Client: The target is a DUF2190 family protein from Lentisphaeria, possibly a single domain, and the site spans strands and loops.

Target sequence: MKARYVQRGDAVDFIPSVDLEAGEIVRLGNLIGVTKIPVKAGTRGTLALAGIFDVLKPAGMTFTAGSSVYWDSSLGAANKNGVLIGIAVQYAAAKSEIVQVLLNYSTQNQNGSSSGVEAEWLPL

Starting minibinder: NNGPMTASEILLAIFKIFRRRYRRRLRKASPGQKKYLRKFFRAIRKLFLYLNYILRAEEGGDEEVEFDAEIFADLLAEIVRALAEVAHHHHQ

Backbone model:
């Protein structure tokens, strides 16, 4: 058996130890989750583990489509280093306030030769 | 910390002080005033992020990242406009 689809795996329940607002970036082991709504400490909430999210970035910084995006918790913004959160899905220009990130993806898995089906990023 | 602070570290420390003062002012503001204070702080934060990016690039020897006077001027203009709005809504 090569692989079989079972179900969508794009969110998980969790119980935070502190109050969280919507749009909080949360580490869940080796994965990154994002809250969609506020969650009170000690109560069950949901983390999105998939999707495309607008993430704040510094002016002057650019991202090419498919490049890795990291979260810099000291800045509260996307950066070129820090905790990997995913990949940019389109060009983010110097003047843009945000970079669009496909959560929990890494270009490291596309290394080497492949005989599979390939596609290209959509143009800017 | 066993050495002198870098320029980017000094900038971050300054931003943290400003953010603390902003949060205190926000708590005291009326609902109508909060809108303008948030806009002002957002503009300040954007300038901080740009300056930190430039300073970290210089400290790391990244010769491809250079100070851009147009980006700086645009960020400063946004701060000035936001400050004028805050001042206008305190003098009605």
């Amino acid at each position: 058996m090569k692989a079989r689809y079972v179900q969508r795996g794009d969110a998980v329940d969790f119980i935070p130890s502190v109050d969280l607002e919507a749009g909080e970036i949360v580490r869940l082991g080796n994965l990154i989750g994002v809250t969609k709504i506020p969650v009170k400490a000690g109560t069950r909430g949901t983390l999105a583990l998939a999707g495309i999210f607008d993430v704040l970035k510094p002016a002057g910084m650019t991202f090419t489509a498919g490049s890795s995006v990291y979260w810099d918790s000291s800045l509260g913004a996307a950066n070129k280093n820090g905790v990997l959160i995913g990949i940019a899905v389109q060009y983010a220009a110097a003047k843009s306030e945000i970079v669009q990130v496909l959560l929990n993806y890494s270009t490291q898995n596309q290394n080497g030769s492949s005989s599979g089906v390939e596609a290209e990023w959509l143009p800017l | 910390n066993n050495g002198p602070m870098t320029a980017s570290e000094i900038l971050l420390a300054i931003f943290k002080i400003f953010r603390r003062r902003y949060r205190r002012r926000l708590r005291k503001a009326s609902p109508g005033q909060k809108k303008y204070l948030r806009k002002f702080f957002r503009a300040i934060r954007k300038l901080f992020l740009y300056l930190n990016y430039i300073l970290r690039a210089e400290e790391g020897g990244d010769e491809e990242v250079e100070f851009d006077a147009e980006i700086f001027a645009d960020l400063l203009a946004e701060i000035v406009r936001a400050l004028a709005e805050v001042a206008h809504h305190h003098h009605q």

Consultant: All structures and outcomes here come from computation, not from measurement.

Client: Take F48W with Y50L, in binder helix 2. Phe48 rests on target Leu75, and Tyr50 on target Ala59 and Gly60. Does the modelled complex tighten or loosen?

Consultant: It loosens greatly. No reliable pose emerges, so neither replacement can be singled out.

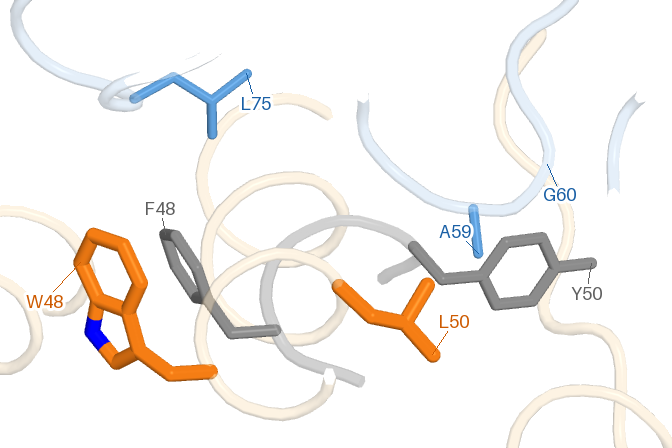
F48W and Y50L near target Ala59, Gly60 and Leu75, with old side chains gray, new ones orange and target residues blue. Dashes in these pictures mark polar contacts in a single prediction; the discussion ignores those that don't recur across predictions.

Client: Y22H changes a helix 1 tyrosine without steady target contact. Is it an improvement?

Consultant: Yes, a predicted improvement, and it becomes the working design. His22 makes no steady contact either, leaving the gain unexplained.

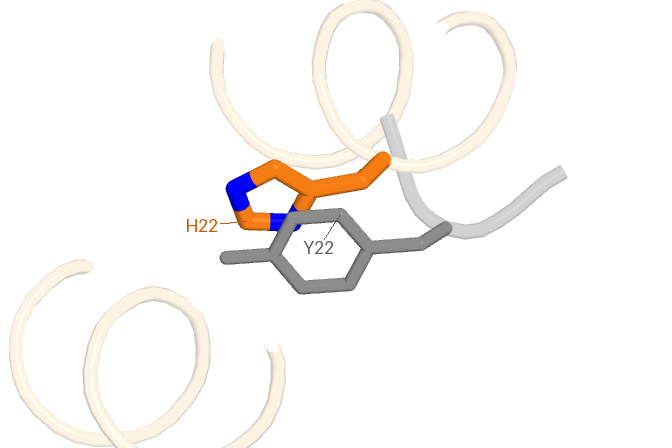
Y22H, with no target residue close enough to draw.

Client: F15Y adds a hydroxyl to helix 1's Phe15, which has no regular target partner. Is this variant worse?

Consultant: No, predicted binding is comparable. Tyr15 finds no partner either, and Phe15 stays.

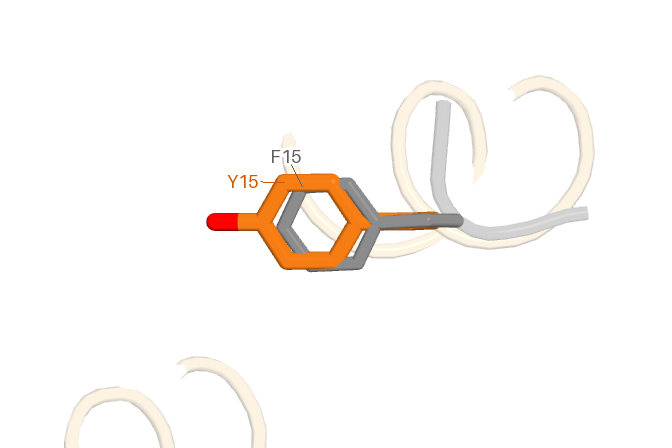
F15Y, with no target residue nearby.

Client: In helix 2, Tyr53 lies against target Pro58, Gly60 and Met61 and hydrogen-bonds to Gly60's backbone. Which way does affinity move with Y53V?

Consultant: Downward, in the prediction. Valine keeps Pro58 and Met61 but loses Gly60, probably lacking the reach and the hydroxyl. Contacts from binder Arg42, Arg45 and Asn52 also drop away.

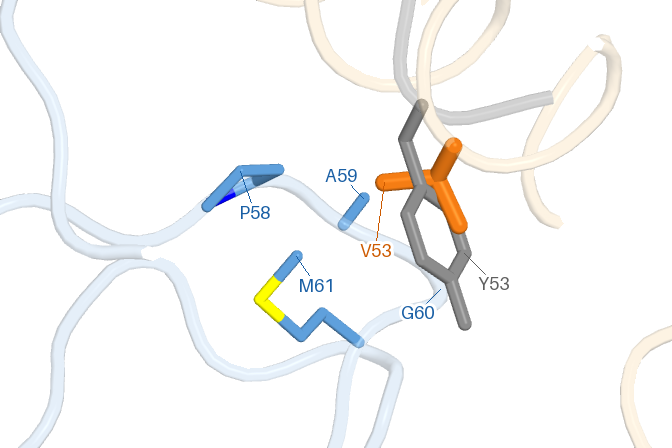
Y53V beside target Pro58, Gly60 and Met61.

Client: Helix 2's Lys46 leans on target Glu97 and forms a salt bridge with it. Is binding preserved with K46E?

Consultant: No, predicted binding is reduced. Glu46 sits near Glu97 and probably repels it. Binder Arg42 also loses its bridge there, though binder Arg23 gains one with target Glu21.

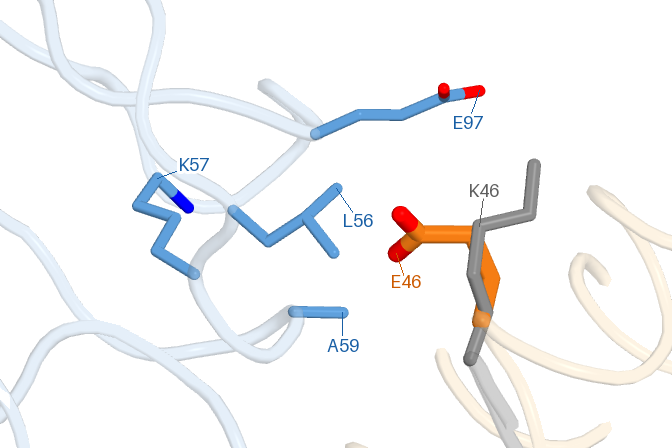
K46E near target Lys57 and Glu97.

Client: Ile71, in helix 3, touches target Lys95. Does I71V improve recognition?

Consultant: No, modelled recognition worsens. Valine only grazes target Ala59, suggesting that isoleucine's extra carbon helps it reach Lys95.

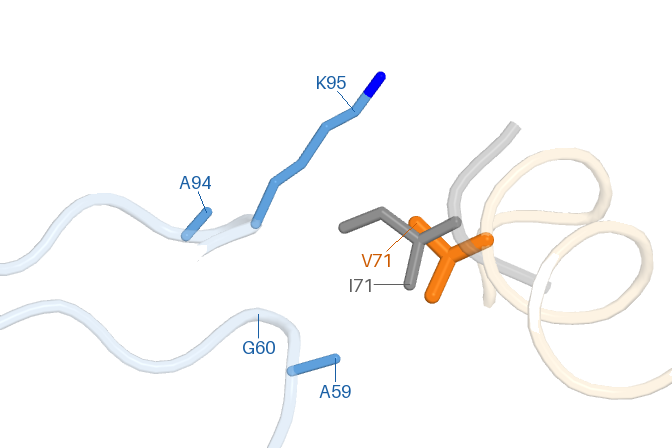
I71V near target Ala59 and Lys95.

Client: L49F and N52H come together in helix 2. Leu49 nestles among target Leu56, Pro58, Leu75 and Ala77, and Asn52 meets that same Leu75. Tighter or looser?

Consultant: The modelled complex tightens, and both join Y22H in the working design. Each keeps its partners. Binder Leu12 gains target Leu75, and binder Arg45 bridges to target Glu97, although two hydrogen bonds to the target backbone disappear. Phenylalanine may fill the hydrophobic patch better, but the credit belongs to the pair.

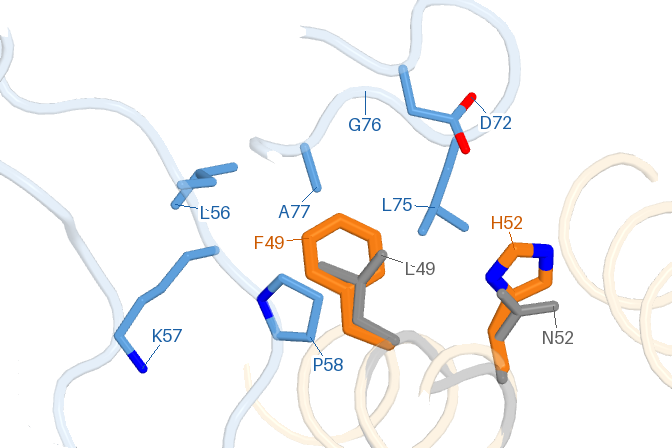
L49F and N52H against target Leu56, Pro58, Leu75 and Ala77.

Client: Binder Phe15 now brushes target Leu75, while Phe49 covers that patch. Is F15Y with F49I an improvement?

Consultant: No, it's a large predicted step backward. Tyr15 has no lasting contact, Ile49 loses target Leu75, and binder Leu12 leaves target Ser74 and Leu75. Isoleucine may cover the patch too sparsely.

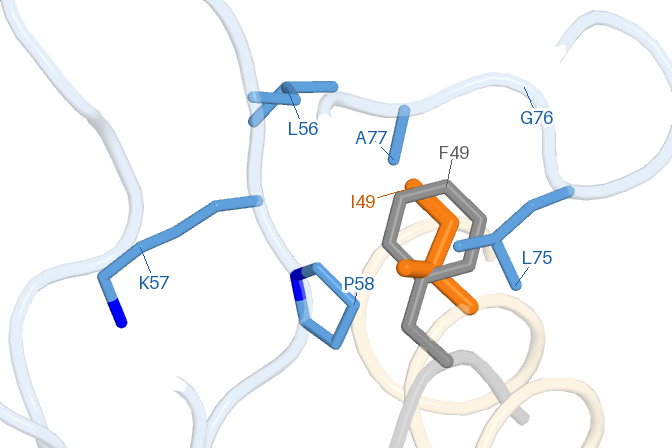
F49I among target Leu56, Pro58, Leu75 and Ala77.

Client: Is F15Y alone worse, given Phe15's light touch on target Leu75?

Consultant: No, they're comparable in the model. Tyr15 settles against that leucine, apparently adding little, and isn't carried forward.

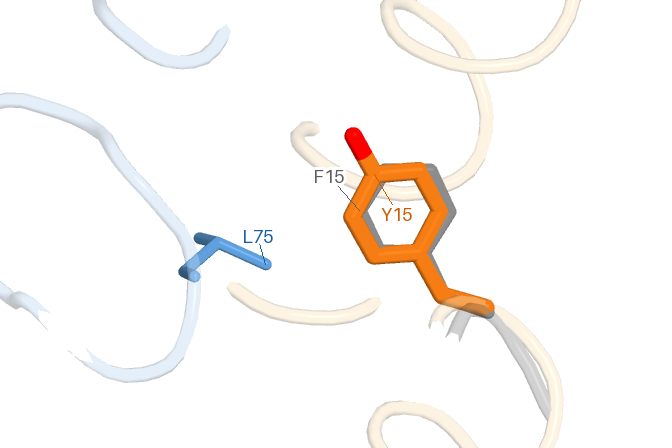
F15Y beside target Leu75.

Client: Helix 1's Leu12 sits against target Ser74 and Leu75. Where does affinity go with L12S?

Consultant: Computed affinity falls sharply. Serine holds no steady contact, probably being too small and polar to cover this loop. Binder Tyr50 also loses target Gly60, and binder Ile71 loses target Lys95.

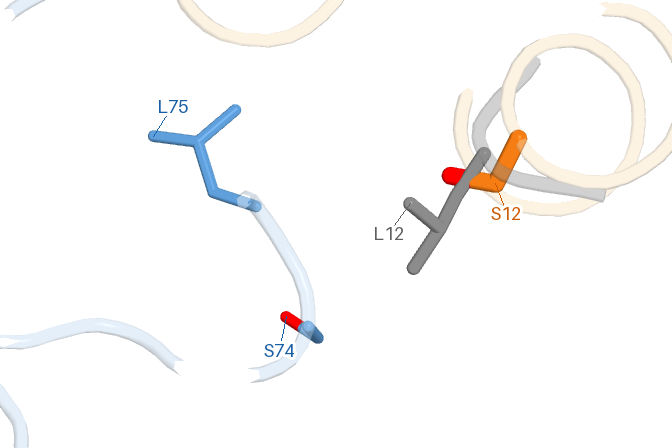
L12S beside target Ser74 and Leu75.

Client: F49I replaces the ring on the hydrophobic patch, while V86A trims a helix 3 valine without stable target contact. Does the pair preserve binding?

Consultant: No, predicted binding is greatly reduced. Ile49 touches all four patch residues and Ala86 gains no partner. Binder Leu12 loses target Leu75 and binder Arg45 its salt bridge, hinting at altered seating.

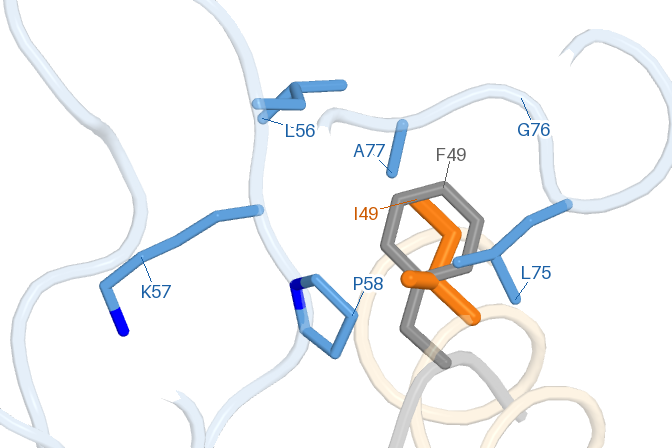
F49I facing target Leu56, Pro58, Leu75 and Ala77.

Client: In helix 1, Phe15 skims target Leu75, and Arg19 skims target Ser74 and Leu75. Does F15Y with R19K improve recognition?

Consultant: No, predicted recognition is essentially unaffected. Tyr15 still skims and Lys19 has no steady partner, so both seem peripheral. Neither is kept.

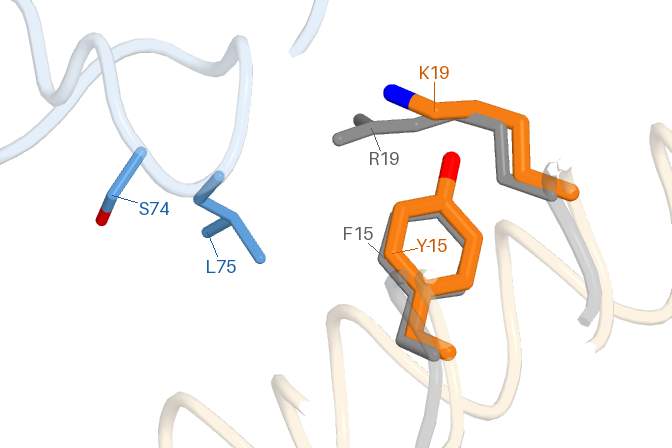
F15Y and R19K near target Ser74 and Leu75.

Client: Helix 2's Arg56 bridges to target Asp72 in the starting design but has no steady contact now. Does R56K tighten or loosen the complex?

Consultant: Neither; the modelled complex holds about as well. Lysine keeps the charge and is similarly unengaged, which may be why. Arg56 stays.

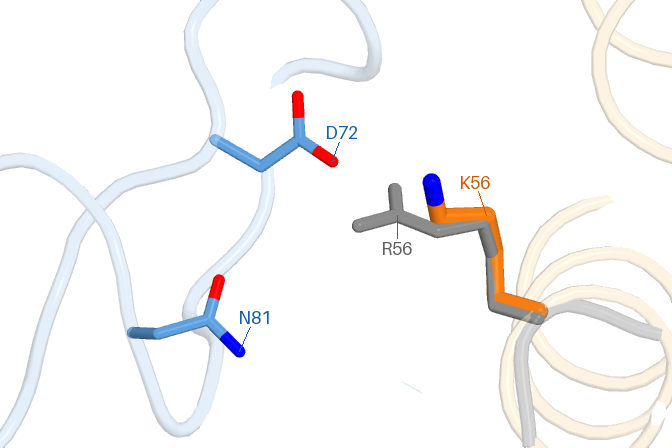
R56K near target Asp72 and Asn81.

Client: K46L removes the lysine paired with target Glu97. Is that an improvement?

Consultant: No, a big step backward in predicted binding. Leucine touches Glu97 but cannot form a salt bridge, and binder Arg45 loses its bridge too. Packing apparently cannot substitute for charge.

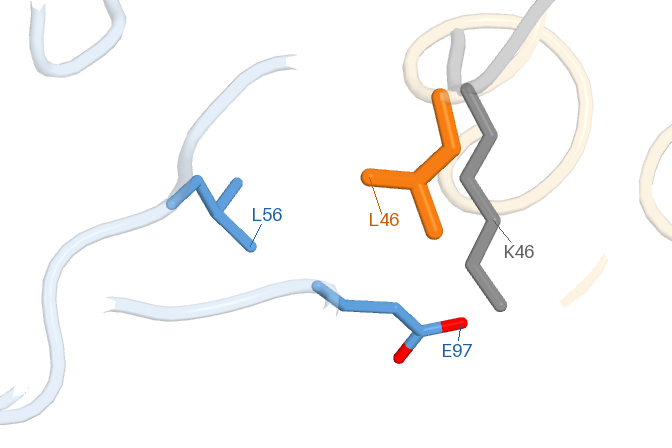
K46L beside target Leu56 and Glu97.

Client: With Phe49 on target Leu56, Pro58, Leu75 and Ala77, is F49I alone worse?

Consultant: Yes, far worse in the prediction. Ile49 keeps those partners, but binder Leu12 loses both of its own, and new hydrogen bonds elsewhere don't compensate. Isoleucine, branched near the backbone, may seat the helix differently from a flat ring. This replacement could account for both paired losses that include it.

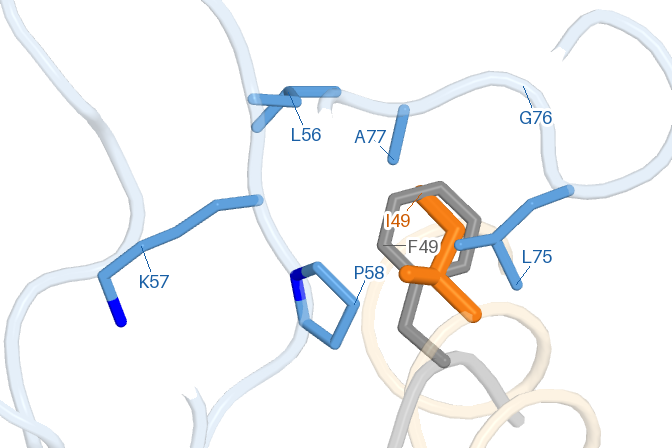
F49I against target Leu56, Pro58, Leu75 and Ala77.

Client: Now K46L comes with L75R. Lys46 pairs with target Glu97, and the binder's own Leu75, in helix 3, grazes target Ala59. Which way does affinity move?

Consultant: Steeply downward, as computed. Arg75 bridges to Glu97 while Leu46 merely touches it, so a charge supplied from there seemingly cannot stand in for Lys46.

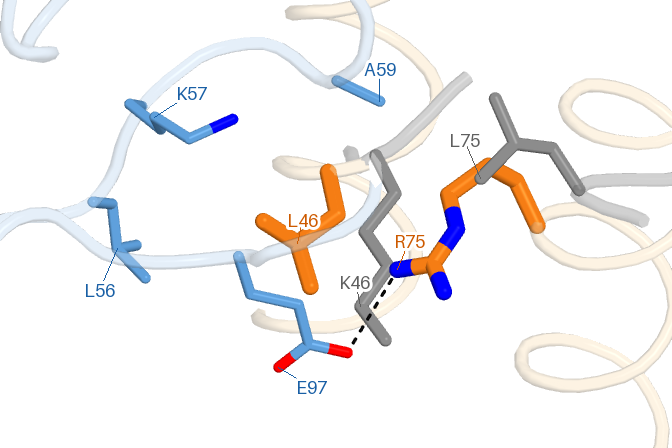
K46L and L75R near target Ala59 and Glu97.

Client: K46E reverses the charge facing target Glu97, and E70W replaces a helix 3 glutamate that brushes target Lys95. Is binding preserved with both?

Consultant: No, predicted binding is severely reduced, with no dependable pose to inspect. Repulsion from Glu97 is plausible, but tryptophan's share is unknown.

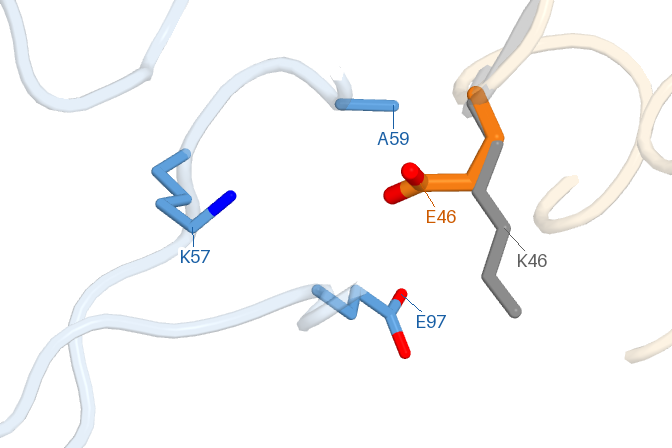
K46E laid onto the working design's pose, near target Lys57, Ala59 and Glu97.

Client: In helix 1, Phe15 lightly touches target Leu75, as Lys16 does target Ser74. Does F15Y with K16Q improve recognition?

Consultant: No, modelled recognition is about the same, and neither is kept. Tyr15 remains marginal. Gln16 hydrogen-bonds to Ser74's backbone, perhaps only replacing a bond to water.

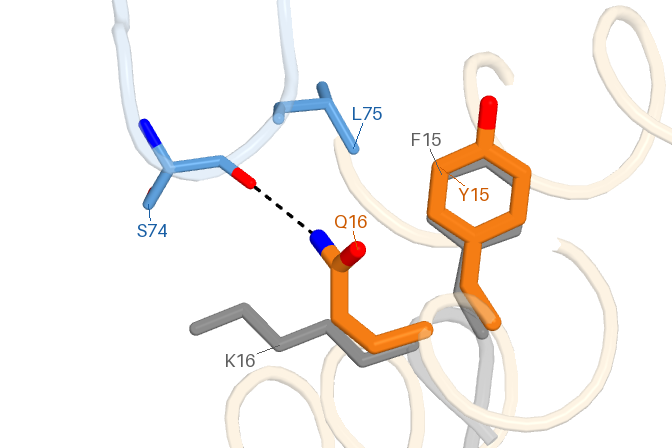
F15Y and K16Q beside target Ser74 and Leu75.

Client: Which design is best overall?

Consultant: The one carrying Y22H, L49F and N52H. It is predicted to bind far better than the start, with a confidently modelled interface.

Final sequence: NNGPMTASEILLAIFKIFRRRHRRRLRKASPGQKKYLRKFFRAIRKLFFYLHYILRAEEGGDEEVEFDAEIFADLLAEIVRALAEVAHHHHQ

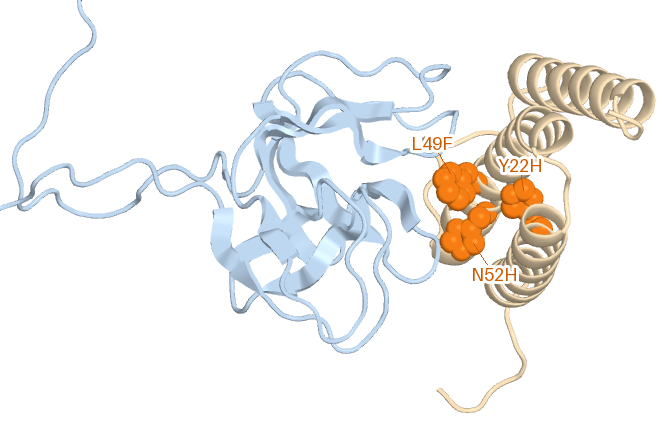
The final complex, with the target pale blue, the binder pale orange and side chains changed from the start as orange spheres.

Client: What does this target want from a binder?

Consultant: The predictions favor hydrophobic coverage beside positive charge, mostly from helix 2. Aromatic Phe49 suits target Leu56, Pro58, Leu75 and Ala77, with binder His52 and a nonpolar Leu12 also covering that Leu75. Binder Tyr50 and Tyr53 lay their rings along the target loop from Pro58 to Met61. Target Glu97 takes a positive Lys46, supported by binder Arg42 and Arg45, while target Lys95 meets binder Ile71 and forms a salt bridge with binder Asp74.

On the binder, they disfavor leucine or glutamate at 46, isoleucine at 49, serine at 12, valine at 53 or 71, and F48W combined with Y50L. Mild replacements at 15, 16, 19 and 56 change little, even when they add a contact.